The target was glutamate mutase sigma subunit 1 from Haloarcula marismortui.

Target sequence: MTGKYMPRTVILGVIGSDAHVVGITILEQALSAAGFEVINLGVQTAQDEFVSAAKSHDAEAVLVSSLYGHARQDCEGLHDELDDAGLDVLTYVGGNLAVGQSDFEETQATFRQMGFDRVFDAETDPEEAIEMLREDLQLTTTEAEQIRVDG

Starting minibinder sequence: SWRRFHVELEDYPVSDAEIRLLVRFLERRPGTRFRIVREDLPGGRVKYTVDVDRDNEEAIRLMSDIERRVQ

Here is the predicted structure of the unmutated complex.
């Protein structure tokens, strides 16, 4: 053991044809500051890229972003692909997820039914998502904070 | 002194949500200043010019990463 807590690996990306990069870059920097190892796939990321990265990096979670309003279509089938790859990972989705006049509760139900563990809107503070990730991975704040020096 | 960055994005209804996240990130460092100016471009695009304090290393790293990724 290196004498410190081993970092947890998360996959991050913007799914589909979506090229919005600001939010995922902010989230990546926040995740890194919180002690996670982040594999940021960038924008315009296909489902199979998320699956391949999660497998090759032994990731604990896959965090999906979508702002263009195509999230439902772009995310359809992702959990089947993760299951087919033998992966048991947490999945989060955030962004502009509503289609038409759906409220957030209906949106949450739709994406939870697809298999997502957590669903966030476009303006969720990265720290809230990170708090949920620590909870879902059963980490204590002290353990995560002790293994790195904030920059 | 200032460091200036340019970010060009597609202008969907939620593009401002990303800028609001950026504003909240920049506001976390008290005692530093920043400026964001929006310019509408042809073809449904928008350009943001972002000025941050030159000594705000976290903001400069973030903006450098964003600027690189929008290419």
């Amino acid at each position: 053991m290196t004498g410190k807590y081993m970092p947890r690996t998360v996959i991050l990306g913007v799914i589909g044809s979506d090229a919005h990069v600001v939010g995922i870059t902010i989230l990546e920097q926040a995740l890194s500051a919180a002690g996670f190892e982040v594999i940021n796939l960038g924008v315009q990321t296909a489902q199979d890229e998320f699956v391949s990265a999660a497998k090759s990096h032994d990731a604990e979670a896959v965090l999906v972003s979508s702002l263009y309003g195509h999230a439902r279509q772009d995310c359809e089938g992702l959990h089947d692909e993760l299951d087919d790859a033998g992966l048991d990972v947490l999945t989060y989705v955030g962004g502009n997820l509503a289609v038409g006049q759906s409220d957030f509760e209906e949106t949450q139900a739709t994406f939870r039914q697809m298999g997502f563990d957590r669903v966030f809107d476009a303006e969720t503070d990265p720290e809230e998502a990170i708090e949920m990730l620590r909870e879902d991975l059963q980490l204590t704040t002290t353990e995560a904070e002790q293994i790195r020096v904030d920059g | 002194s200032w460091r200036r960055f340019h970010v060009e994005l597609e202008d969907y209804p939620v593009s401002d949500a990303e800028i609001r996240l950026l504003v909240r990130f920049l506001e976390r460092r008290p005692g530093t200043r920043f400026r964001i100016v929006r310019e509408d471009l042809p073809g449904g695009r928008v350009k943001y010019t972002v000025d941050v304090d030159r000594d705000n290393e976290e903001a400069i790293r973030l903006m450098s990463d964003i600027e690189r990724r929008v290419q």

Every structure and binding outcome here was predicted by computer, and none was measured.

The first candidate combined Glu10Phe, Tyr12Asn and Leu62Asn. In the starting binder, Glu10 grazed target His20 and Tyr68, the loop residue Tyr12 rested on target Tyr68, and Leu62 in the second helix lay against target Thr25, Ile26 and Gln29. Predicted binding was weaker. Phe10 found no lasting partner, Asn12 only brushed target His20, and Asn62 lost target Thr25. A polar side chain may have been a poor cover for this partly greasy helix, though the edits were not tested separately.

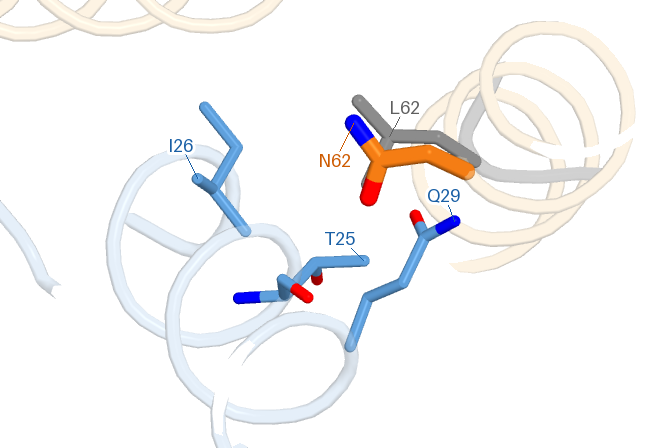
Leu62Asn beside target Thr25, Ile26 and Gln29, with the old side chain gray, the new one orange and target residues blue. Only one of the repeated predictions is pictured each time, with dashes for its possible hydrogen bonds; the text follows the consensus of the predictions, so the two can differ.

Next came Glu18Leu and Arg61His. Glu18, in the binder's first helix, touched target His20, Val22 and Leu67 and hydrogen-bonded to the backbone of target Val22 and Gly23, while Arg61 skimmed target Gln29. This pair came out behind in the prediction. His61 made the same faint contact, and Leu18 kept the packing but lost the hydrogen bonds. That loss was the likelier cause, since leucine's side chain cannot bond to backbone NH groups as a carboxylate can.

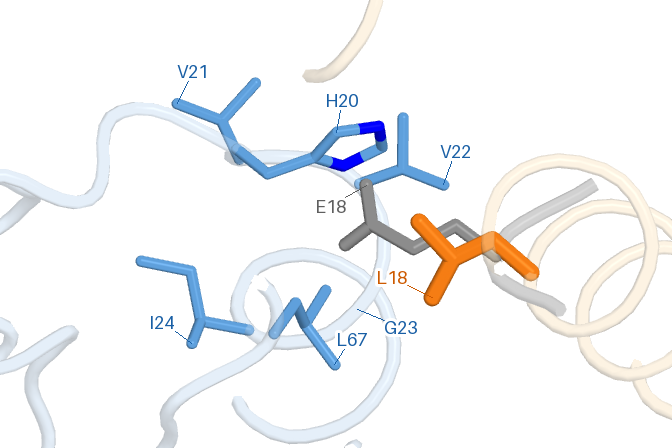
Glu18Leu among target His20, Val22, Gly23 and Leu67.

Tyr12Leu, on its own, replaced the loop ring that leaned on target Tyr68. Predicted binding was stronger, and this candidate became the parent for subsequent edits. Leu12 only grazed target Val21 and Val22, but binder Ala17 now reached target Ala122, and binder Glu18 settled against target Gly23. Removing the bulky ring may have let the first helix seat more comfortably.

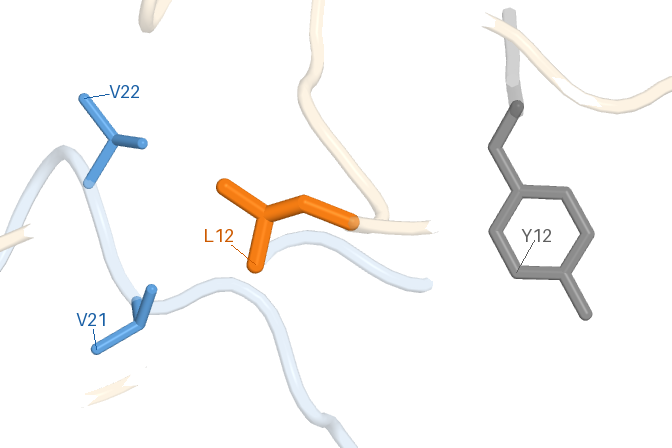
Tyr12Leu near target Val21 and Val22, with the old binder overlaid on the new pose.

Leu12Asp then changed that lightly engaged leucine, together with Arg29Met at a loop position with no persistent target contact. The candidate came out ahead in the prediction, and both edits passed into the new parent. Asp12 brushed target His20 and Met29 brushed target Gln29. Elsewhere, binder Val14 gained target His20 and Leu67, and binder Leu21 gained target Ile26. The benefit may have come from this neighboring packing, but neither edit could be credited alone.

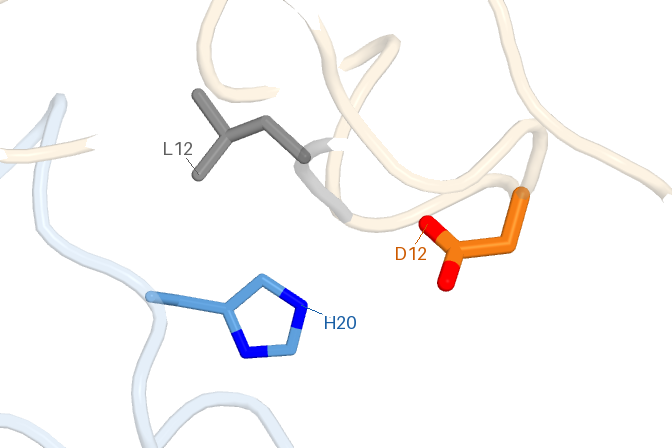
Leu12Asp near target His20, with the old binder overlaid on the new pose.

Glu18Tyr put an aromatic ring where the glutamate bonded to the backbone of target Val22 and Gly23. Predicted binding was far weaker. Tyr18 touched a broad patch, including target Ala19 and Ala122, and hydrogen-bonded to target His20 and Ser65. However, the original backbone bonds vanished, binder Val14 lost its packing, and binder Glu10 sat near the like-charged target Asp18. The new contacts apparently could not pay for the disturbed fit.

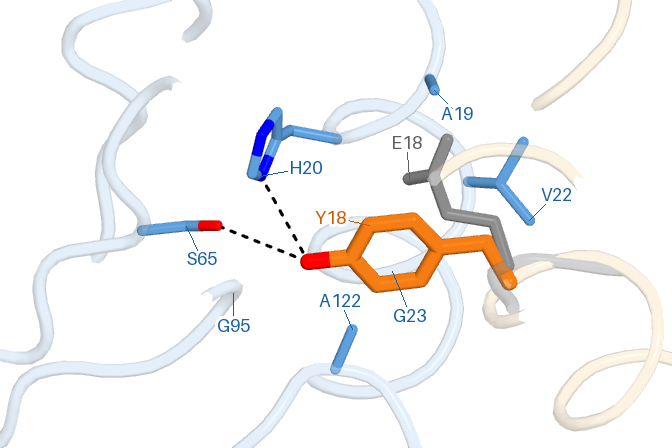
Glu18Tyr among target Ala19, His20, Val22, Gly23, Ser65 and Ala122.

Ala17Ser and Phe25Tyr each added a hydroxyl to the first helix. Ala17 had touched target Glu123, while Phe25 lay across target Ile26, Ala30 and Pro126. The candidate finished about level with the parent in the prediction and was not kept. Ser17 hydrogen-bonded to target Glu123, and Tyr25 preserved the ring's contacts. An exposed hydrogen bond often gains little because it replaces bonds to water, which may have applied here.

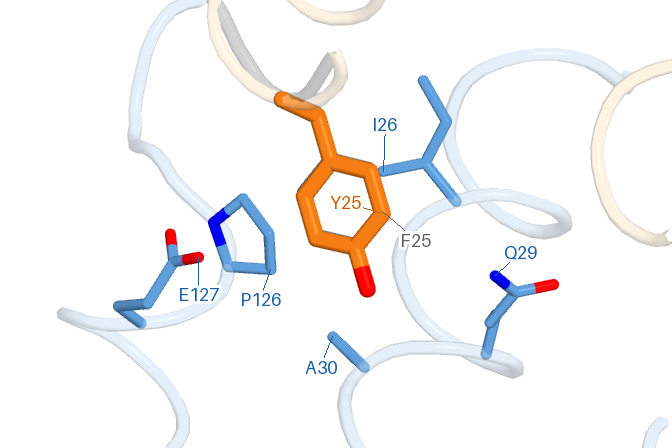
Phe25Tyr beside target Ile26, Ala30 and Pro126.

Arg24Tyr and Arg69Ile removed a positive charge from each binder helix. Arg24 had formed salt bridges with target Glu123 and Asp125 and bonded to the former's backbone. Arg69 had touched target Val21, hydrogen-bonded to target Thr25 and paired with target Glu28. The candidate fell far behind in the prediction. It could not be placed reliably on the target, so its contacts were unknown. Losing charge pairs on both helices was a plausible cause.

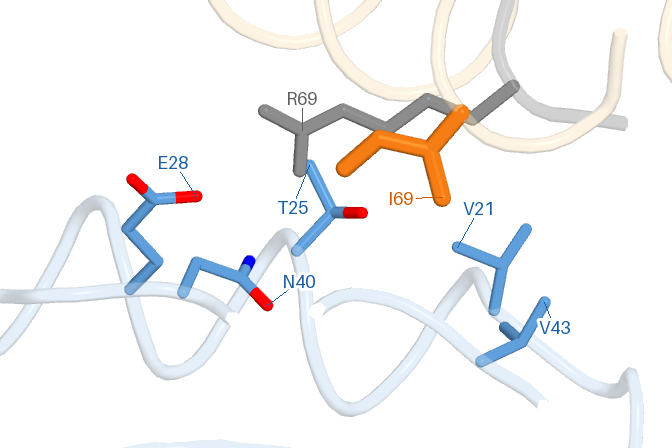
Arg69Ile with target Val21, Thr25 and Glu28.

Ala17Ser and Phe25Tyr returned, this time with Arg28Lys. In the parent, Ala17 met target Glu123, Phe25 covered the patch around target Ile26, and Arg28 leaned on target Glu127 in a salt bridge. Predicted binding was essentially unchanged, and the parent stayed. Ser17 again bonded to target Glu123, Tyr25 bonded to the backbone of target Ala30, and Lys28 paired with target Asp125. This acidic stretch seemed to accept either positive side chain.

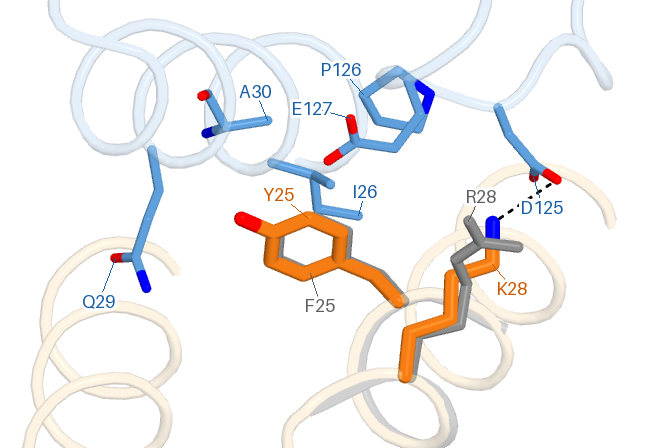
Phe25Tyr and Arg28Lys near target Ile26, Ala30, Asp125, Pro126 and Glu127.

Phe25Met exchanged the ring over target Ile26, Ala30 and Pro126 for a flexible chain, while Glu58Asp shortened a residue whose backbone bonded to target Gln29. The prediction put this candidate behind the parent. Asp58 kept its bond, but Met25 no longer reached target Ala30, and binder Arg24 lost its salt bridge to target Asp125. A broad ring probably covered the nonpolar patch better, although Glu58Asp may have contributed.

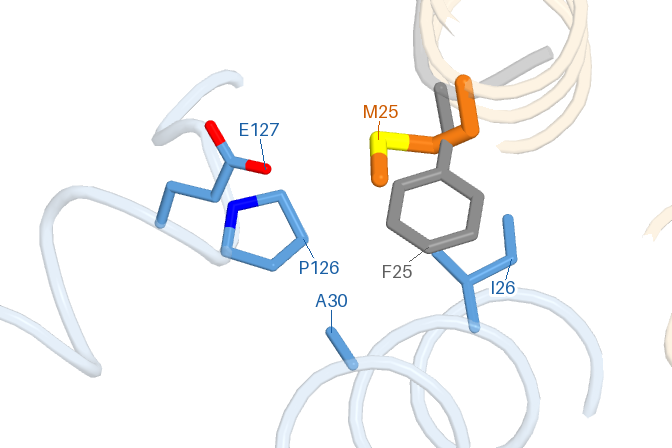
Phe25Met beside target Ile26, Ala30 and Pro126.

Leu22Val trimmed a first-helix side chain that rested on target Ile26. Predicted binding became far weaker. The valine still touched that isoleucine, but binder Leu21 shifted from it to target Glu123, binder Phe25 lost target Pro126, and binder Arg24 lost its pairing with target Asp125. Valine is shorter than leucine and less suited to a helix, so it may have altered how this whole face sat.

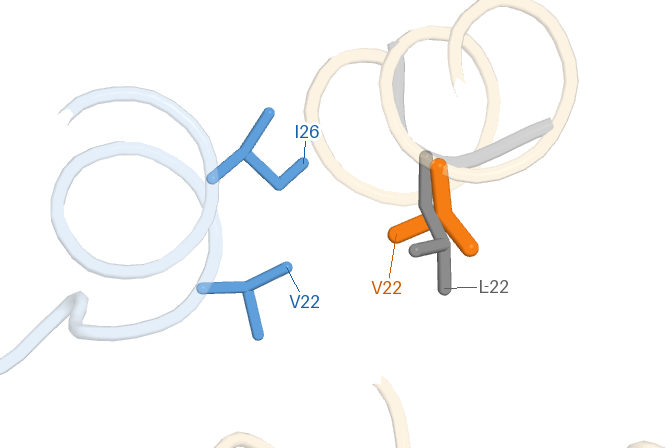
Binder edit Leu22Val beside target Val22 and Ile26.

Another candidate carried Glu18Val, Leu22Glu and Met29Tyr. Glu18 had held the target backbone at Val22 and Gly23, Leu22 had met target Ile26, and Met29 had skimmed target Gln29. It came out far behind in the prediction, with no trustworthy bound arrangement to inspect. Chemistry suggested a double mismatch: a nonpolar group where hydrogen bonds had been, and a charge facing a greasy surface.

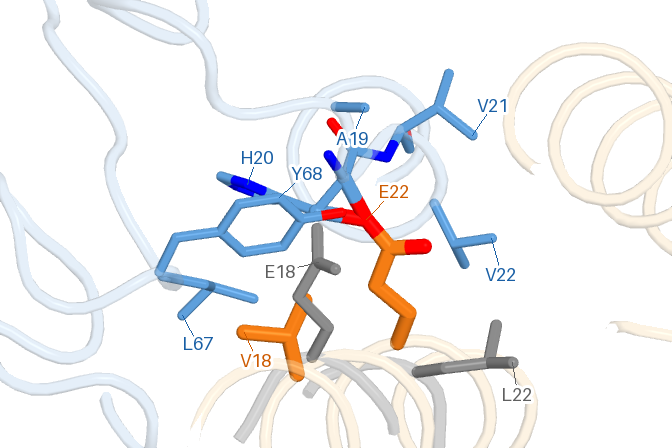
Glu18Val and Leu22Glu with target His20, Val22 and Leu67, the old binder overlaid on the new pose.

Glu18Asp shortened the backbone-binding glutamate by one carbon, and Leu21Asn replaced a leucine lying against target Ile26. Predicted binding was far weaker than the parent's. Asp18 touched target Val22 without the backbone bonds, Asn21 turned to bond with the backbone of target Ala122, and binder Arg24 lost its salt bridges. Charge without reach was probably not enough at position 18, though the missing leucine could also have mattered.

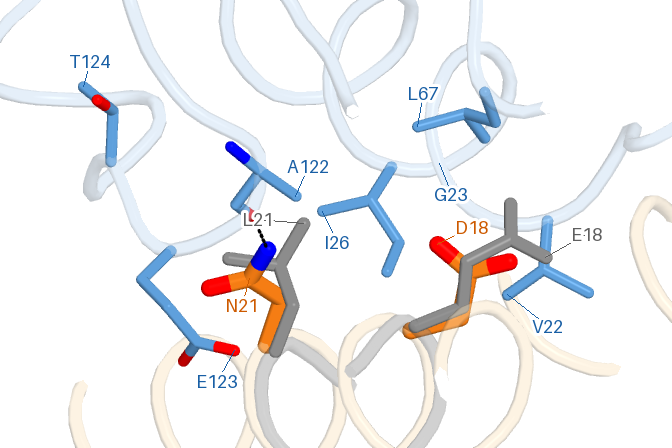
Glu18Asp and Leu21Asn among target Val22, Gly23, Ile26 and Ala122.

Ser15Asp and Arg20Lys both altered the first helix, where Ser15 had no regular partner and Arg20 formed a salt bridge with target Glu123. Together they came out behind in the prediction. Asp15 just reached target His20, Lys20 made no lasting contact, and binder Arg24 also lost its salt bridge to target Glu123. Lysine may have lacked arginine's reach here, but the added aspartate could have shared the blame.

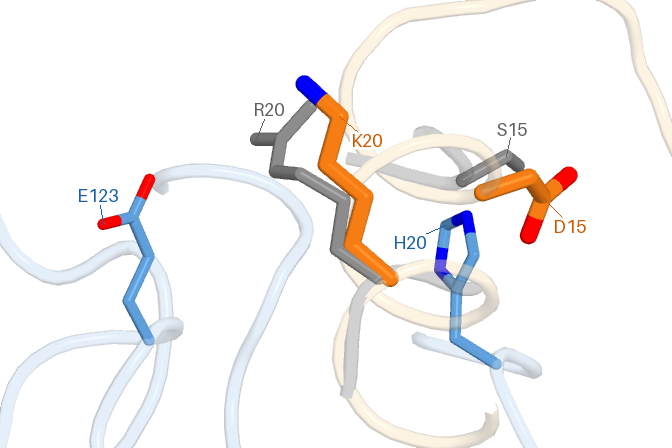
Arg20Lys and Ser15Asp with target His20 and Glu123.

Val14Ala was tried with Ala17Ser and Arg28Lys. Val14 had sat against target His20 and Leu67, Ala17 against target Glu123, and Arg28 against target Glu127. Predicted binding was slightly stronger, making this the parent. Ala14 kept its partners, Ser17 bonded to target Glu123, and Lys28 paired with target Asp125 and Glu127. Binder Asp12 also gained a hydrogen bond to target His20. The smaller alanine may have let the nearby loop approach, but its effect was not isolated.

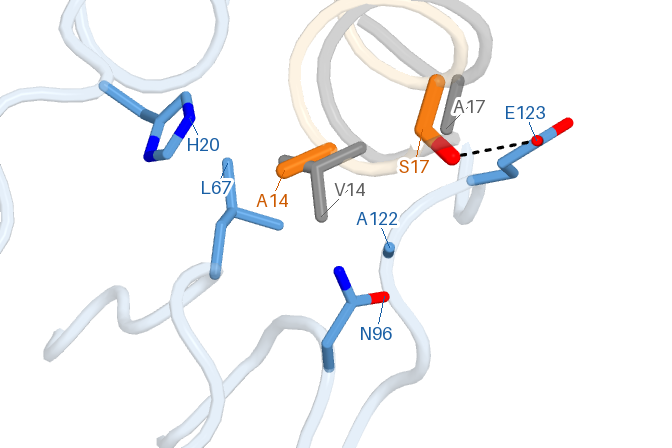
Val14Ala and Ala17Ser near target His20, Leu67 and Glu123.

Lys28Arg restored arginine where lysine paired with target Asp125 and Glu127. Predicted binding hardly moved, so the parent kept its lysine. Arg28 made the same salt bridges and also leaned on target Asp125, suggesting that either positive residue served here.

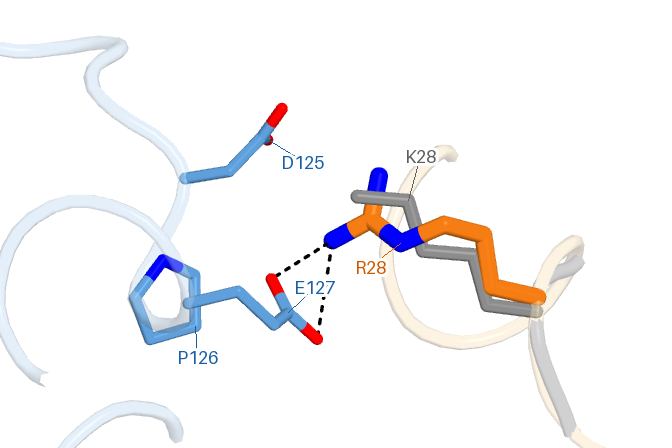
Lys28Arg beside target Asp125, Pro126 and Glu127.

The best design overall carried Tyr12Asp, Val14Ala, Ala17Ser, Arg28Lys and Arg29Met, and came out far ahead of the start in the prediction.

Final sequence: SWRRFHVELEDDPASDSEIRLLVRFLEKMPGTRFRIVREDLPGGRVKYTVDVDRDNEEAIRLMSDIERRVQ

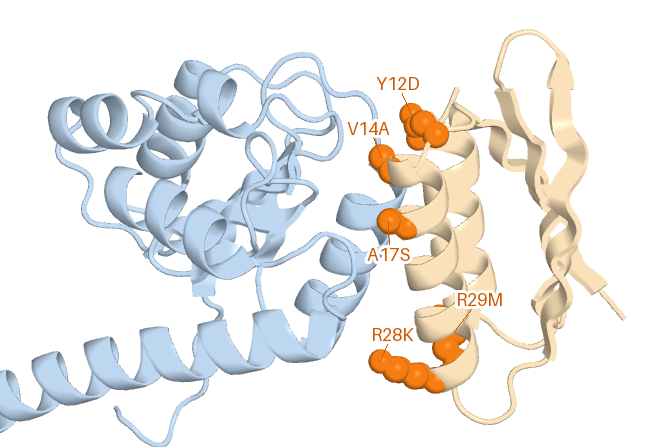
The final complex, with the target pale blue, the binder pale orange and side chains that differ from the start as orange spheres.

The predictions favored a binder whose first helix combined a precise polar anchor with nonpolar packing. The anchor was Glu18, reaching the backbone of target Val22 and Gly23, and every candidate that replaced it fell behind. Binder Leu21, Leu22 and an aromatic ring at position 25 covered target Ile26 and its surroundings, while Leu62 and Ile66 on the second helix lay along the same target helix.

Around that core, the predictions favored positive charges: binder Arg20 and Arg24 toward the target loop bearing Glu123 and Asp125, lysine or arginine at position 28 toward target Asp125 and Glu127, and Arg69 toward target Glu28. Near target His20, they leaned toward compact residues at binder positions 12 and 14. The changes to avoid, several seen only in combination, were shortening Leu22, making the core leucines polar, giving up the ring at position 25, stripping the arginines at positions 20, 24 and 69, and trading Glu18's backbone bonds for extra bulk.